Scientist: A lone histidine sits among the arginines and leucines of this site, on a flavin reductase like domain-containing protein from Alphaproteobacteria.

The target is: METLAPILPRHLRDVLGSFTTGVVVVTTRGEAGRPIGLTINSFNSVSLDPPLILWSLALKAPSLGAFRATDSFVINILGAHQEDLGRRFATPSADKFAGIDWEPGLTGAPVLEDTAAHLECRVHARYPGGDHEIYLGEVVALQDRGHEPLVYHRGAFRRLHDAG

The starting 84-residue minibinder is: GFKPDNEEVTDEEIEEIADRLDELFGGISEDDRQYFMDFVEELRAEGLTNSEIRDLVLEYVYDFAQMRTGLTPNFDEDEFLDVL

Computed backbone of the complex, before any changes:
């Protein structure tokens, strides 16, 4: 037989970076209704019936406790004009929502203004995923605003027409 | 060891921790580097202790990782932070 060579985390990250994604801010409500949000690129579709999506949250994320305690979240798909918002929600702050325009959605979770699209979800299931927790969400409301999306590729924000 | 709280983080140390962030992630964009340096500069300007700055820099690493690939780097936190 054989010993499997270890997969180097840097090499895995580099290879995964070849898969272009959008940029999402996932939002929810924490204790006392406090808005919580973080930037991710792990969003993907799962099912049409029921309408399901997924994303994953690192077990070391500062917001893990808030997301474990919630029953809902919003997938806010950022538009190309919202790069600063993507950085903001990837940066620790006393109040990431200060000066941000948002409204509560059907579940109370924040819907950020002027995004390319959003999906409002109830937590359908949580699964372990190694050093992450996989969240499966059932979509209960959604809106497409038609804006050009913010793109992420190989560790950098991009736009659909930023080719060479 | 860690920088004593009675010694303010220098511009050179901000450059160094940004270099460490860059190395940790196998390269980061110049915009992300500058954004991170601005973040640390703001914490200094707000008068946070070096211990508070280290804690927030560590949170930055984990939130930043979530944005990039969802992968949390495996690293020695104290060794990473010891310039601060």

How do they meet?

Colleague: Every structure and outcome here is predicted, and none rests on a binding measurement. The target's histidine, H132, hydrogen bonds to the backbone of binder G70. Just before that loop, the binder's third helix lies against the target's strands, while its second helix covers target R87, T91 and P92.

Scientist: What happens with F25L and F39L, in the first and second helices?

Colleague: That variant is far inferior to the start by the score. Binder F25 only grazes target R13, whereas F39 rests on target T91 and P92. With both leucines, no reliable complex emerges, and neither mutation can be blamed alone.

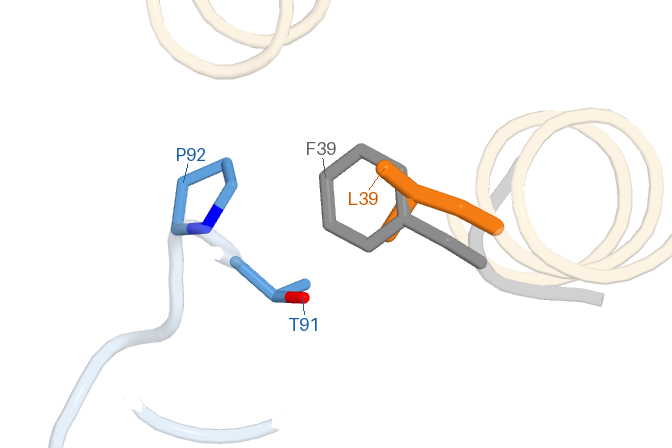
F39L is shown near target T91 and P92, with the old side chain gray, the new one orange and target residues blue. The close-ups each come from a single predicted structure, whose polar contacts are dashed; the text goes by what most predictions agree on, which may be fewer bonds.

Scientist: And E59P with F64W, in the third helix?

Colleague: Far inferior by the score, so the start remains the current lead. Binder E59 lies against target P62 and P92, and F64 brushes target A90. The variant has no dependable placement. Proline may disrupt the helix, though the tryptophan could also contribute.

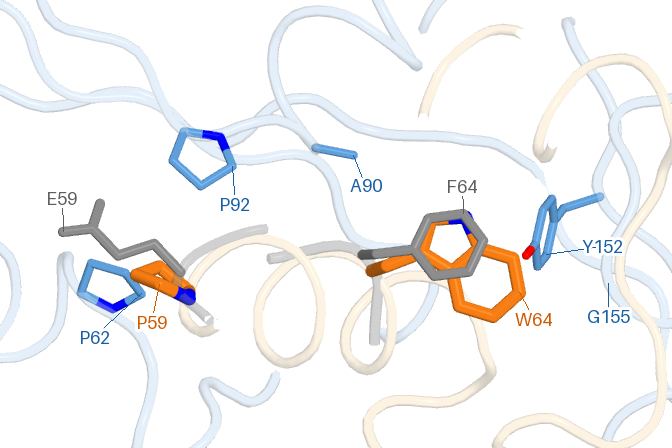
E59P and F64W appear with target P62, A90, P92, Y152 and G155.

Scientist: What about T69D, in the following loop?

Colleague: It is superior by the score and becomes the current lead. Threonine hardly reaches target R13 and N41, while aspartate settles against R13, whose positive charge probably suits it. Binder Q66 also trades contact with target I40 for packing on A58 and a hydrogen bond to H132.

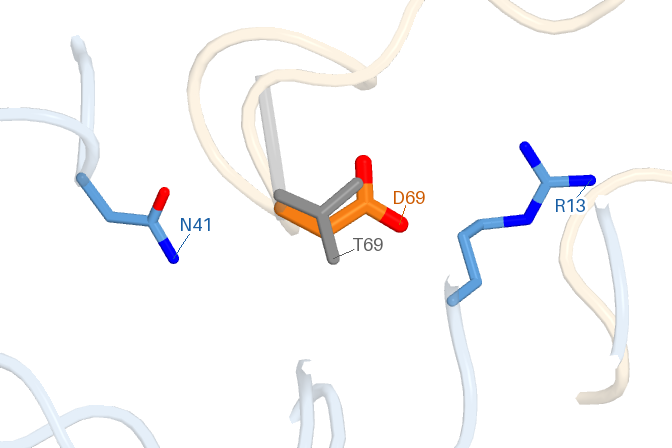
T69D is shown beside target R13 and N41.

Scientist: How does D63K fare in the third helix?

Colleague: By the score, it is inferior. The aspartate forms a salt bridge with target K96. Lysine still touches target A90 and exchanges P62 for P92, but puts a positive charge beside K96, likely turning attraction into repulsion.

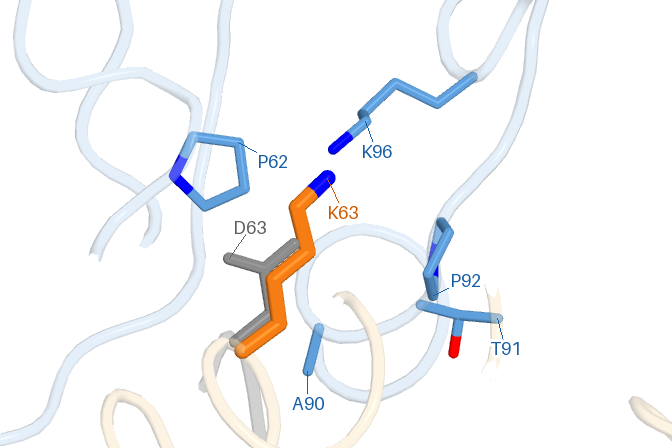
D63K appears among target P62, A90, T91, P92 and K96.

Scientist: Suppose S29T, in a loop, comes with Q66E, in the third helix?

Colleague: The pair is superior by the score, and both carry forward. Serine skims target R87, whereas threonine rests on target A156. Glutamate keeps glutamine's packing on target L38, L57 and A58 and its bonds to the N41 and A58 backbones, but loses those to S56 and H132. Binder R68 also loses its backbone bond to target N41. These contacts don't clearly explain the gain, and neither mutation is isolated.

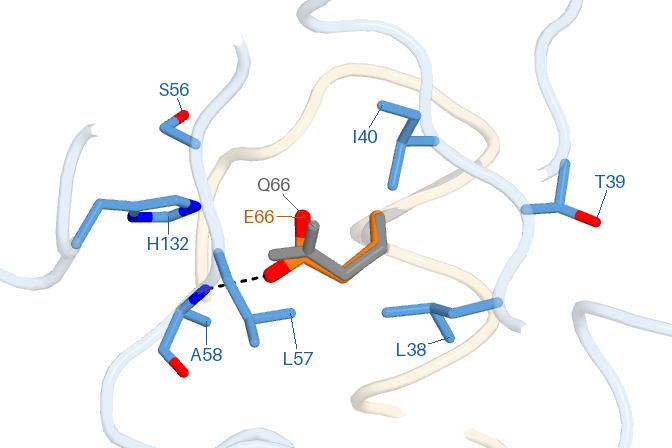
Q66E is shown with target L38, T39, I40, S56, L57, A58 and H132.

Scientist: What does Y60A do in the third helix?

Colleague: It makes the design inferior by the score. Tyrosine covers target T91 and P92, but alanine reaches only P92, suggesting that the ring's broad surface matters against this loop.

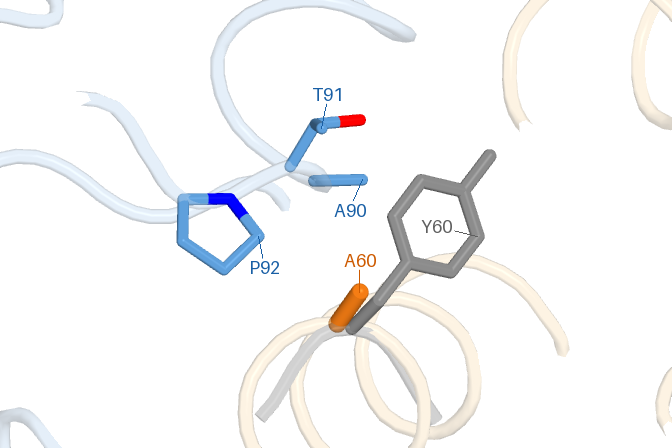
Y60A appears beside target A90, T91 and P92.

Scientist: And D31Q with Y35D, in the second helix?

Colleague: The score is about level, so neither is kept. Glutamine removes a negative charge near target E83 and leans on R87. Binder position 35 gives up packing on target R87 and T91 for a salt bridge with R87. Gains and losses may cancel.

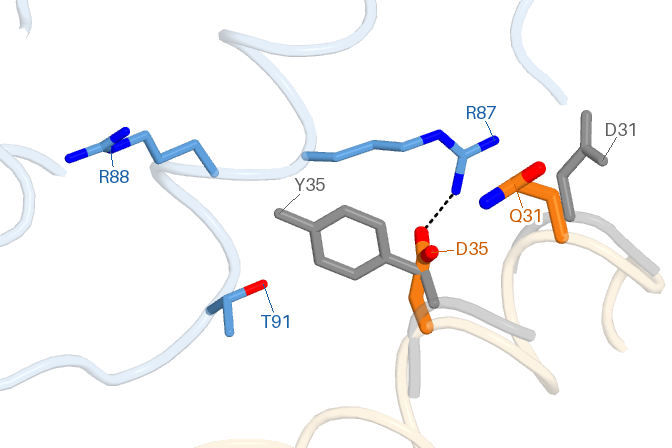
D31Q and Y35D are shown with target R87, R88 and T91.

Scientist: How about Y60W together with E66L?

Colleague: That combination is far inferior by the score. No trustworthy arrangement replaces the one with binder Y60 on target T91 and P92, and binder E66 bonded to target A58. Tryptophan might crowd the loop, and leucine's side chain cannot hydrogen bond, but their effects can't be separated.

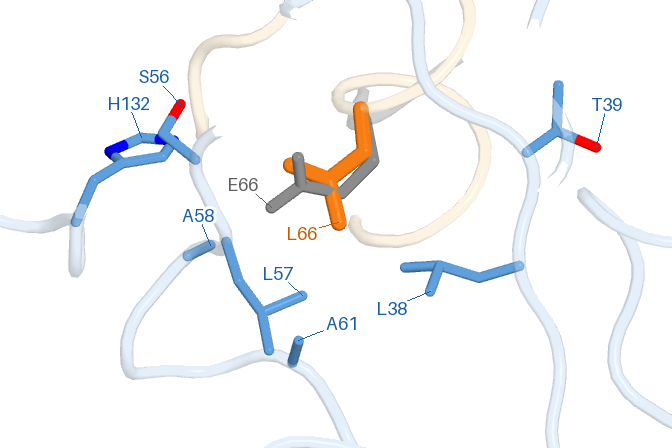
E66L appears with target L38, T39, S56, L57, A58, A61 and H132.

Scientist: What comes of Y62F, in the third helix?

Colleague: Essentially a tie by the score, and tyrosine stays. Either ring lies against target K60, so the hydroxyl seems dispensable.

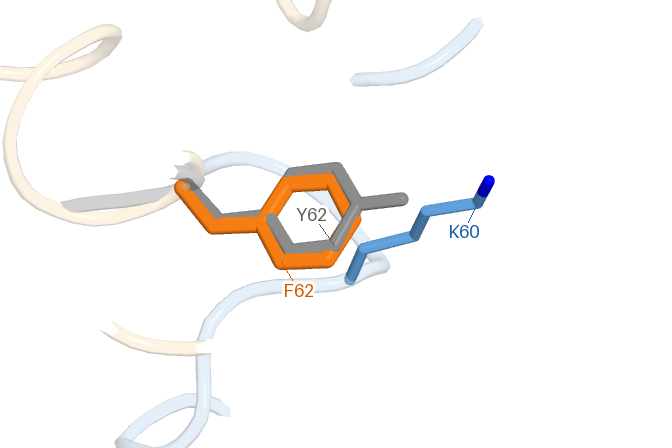
Y62F is shown next to target K60.

Scientist: And F39Y?

Colleague: The score hardly moves, and the current lead stands. Tyrosine preserves the packing on target T91 and P92 and adds a hydrogen bond to the P92 backbone. That bond may merely repay the cost of taking the hydroxyl out of water.

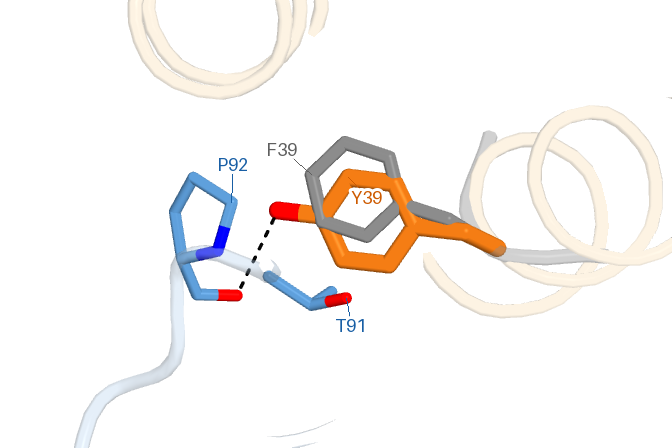
F39Y appears alongside target T91 and P92.

Scientist: What if Y60N accompanies the loop mutation G70Y?

Colleague: By the score the variant is far inferior, and its placement is uncertain. Asparagine removes the ring that covers target T91 and P92, while tyrosine adds bulk where the binder's backbone bonds to target H132. Either could be responsible.

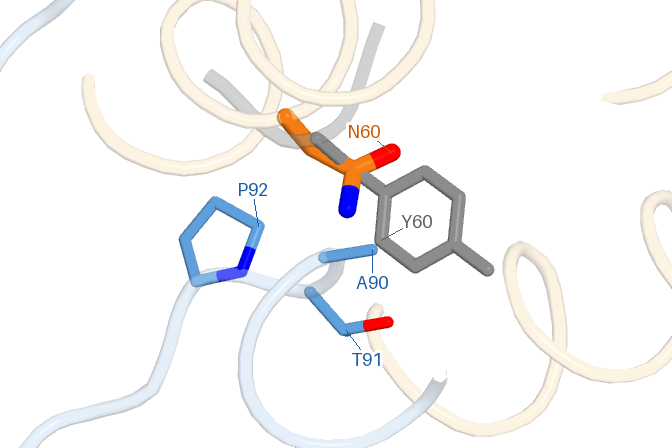
Y60N is shown near target A90, T91 and P92.

Scientist: How does E66W compare?

Colleague: It is inferior to the current lead by the score. Tryptophan keeps the backbone bond with target N41, but leaves L38 and L57 for K60, A61 and P62, and loses the hydrogen bond to A58. Binder D63 also loses its salt bridge with target K96. The ring is probably too large for glutamate's niche.

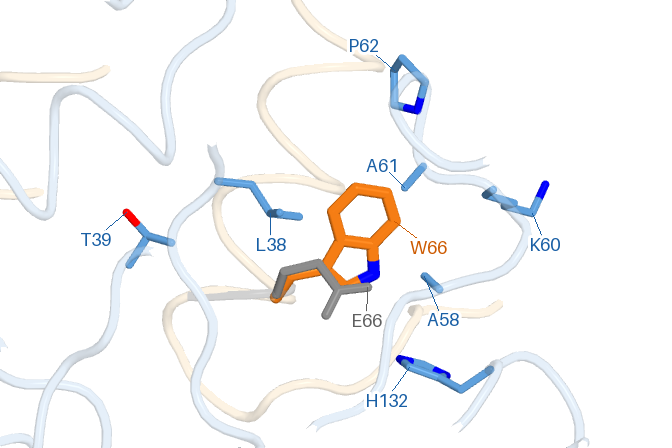
E66W appears among target L38, T39, A58, K60, A61, P62 and H132.

Scientist: And E66K?

Colleague: Far inferior by the score. Yet lysine retains contact with target L38 and L57, swaps A58 for I40, and hydrogen bonds to S42 and S56. The contacts alone don't account for the drop. Perhaps positive charge is unwelcome at a site rich in arginine and lysine.

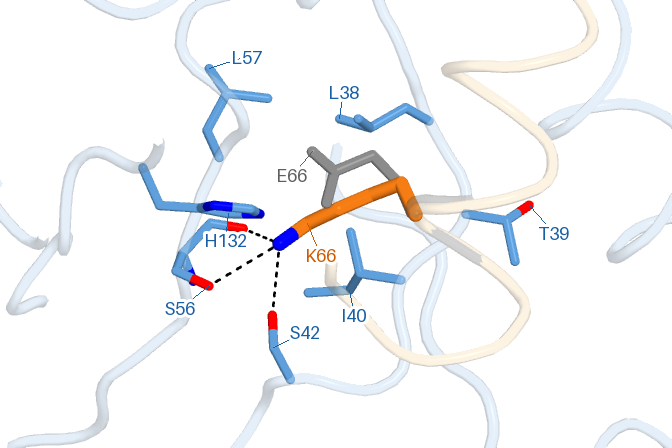
E66K is shown with target L38, T39, I40, S42, S56, L57 and H132.

Scientist: What about G26Y, in the loop after the first helix?

Colleague: Superior by the score, it joins the current lead. Glycine scarcely meets target R10, whereas tyrosine spreads over P9 and R10, plausibly burying more surface. Binder L71 gains a backbone hydrogen bond to target R13, although binder R68 now brings a like charge near that arginine.

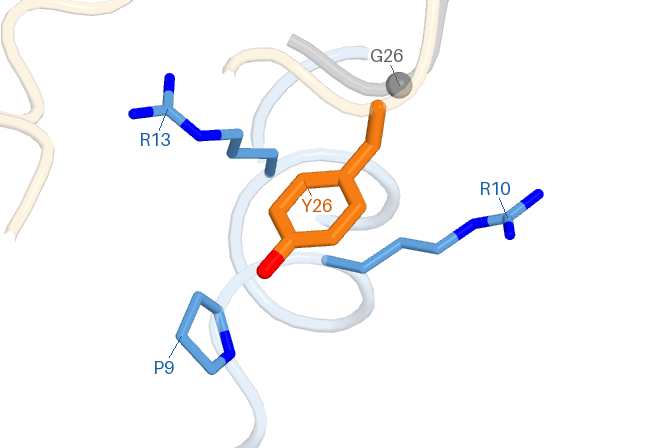
G26Y appears beside target P9, R10 and R13.

Scientist: And L71D, in the loop after the third helix?

Colleague: This one is inferior by the score. Leucine nestles against target L12, R13 and L16. Aspartate makes a salt bridge with R13 but abandons both leucines, and binder D69 loses its own salt bridge to that arginine. New packing by binder Y26 on target R13 and binder T72 on target D131 apparently cannot compensate.

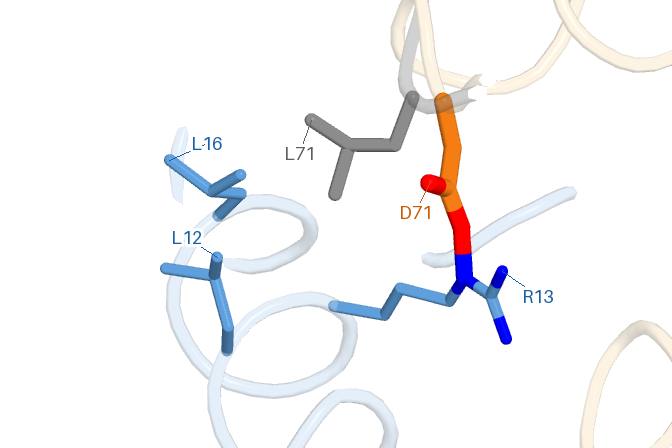
L71D is shown against target L12, R13 and L16.

Scientist: Which design is best overall?

Colleague: The one carrying G26Y, S29T, Q66E and T69D. It is far superior to the start by the score, and its interface is confidently predicted.

Its sequence is: GFKPDNEEVTDEEIEEIADRLDELFYGITEDDRQYFMDFVEELRAEGLTNSEIRDLVLEYVYDFAEMRDGLTPNFDEDEFLDVL

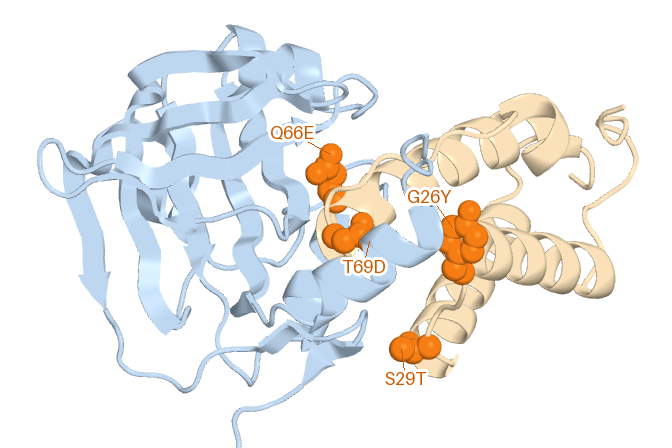
The whole complex shows the target in pale blue and the binder in pale orange, with side chains that differ from the start as orange spheres.

Scientist: So what does this target want from a binder?

Colleague: The predictions favor aromatic rings against its prolines: binder Y26 on target P9 and R10, and binder Y60, with phenylalanine or tyrosine at 39, on target T91 and P92. They favor acids beside its basic residues, with binder D63 at target K96 and binder D69 at target R13, but a hydrophobic side chain at binder 71 for target L12 and L16.

Binder position 66 appears to suit a slender polar side chain. In the best design, glutamate there hydrogen bonds to target H132 and the A58 backbone, though its advantage over glutamine is only seen together with S29T.

The predictions argue against lysine at binder 63 or 66, tryptophan at 66, alanine at 60 and aspartate at 71. An added hydrogen bond or salt bridge does not by itself promise stronger predicted binding, especially when it costs existing packing.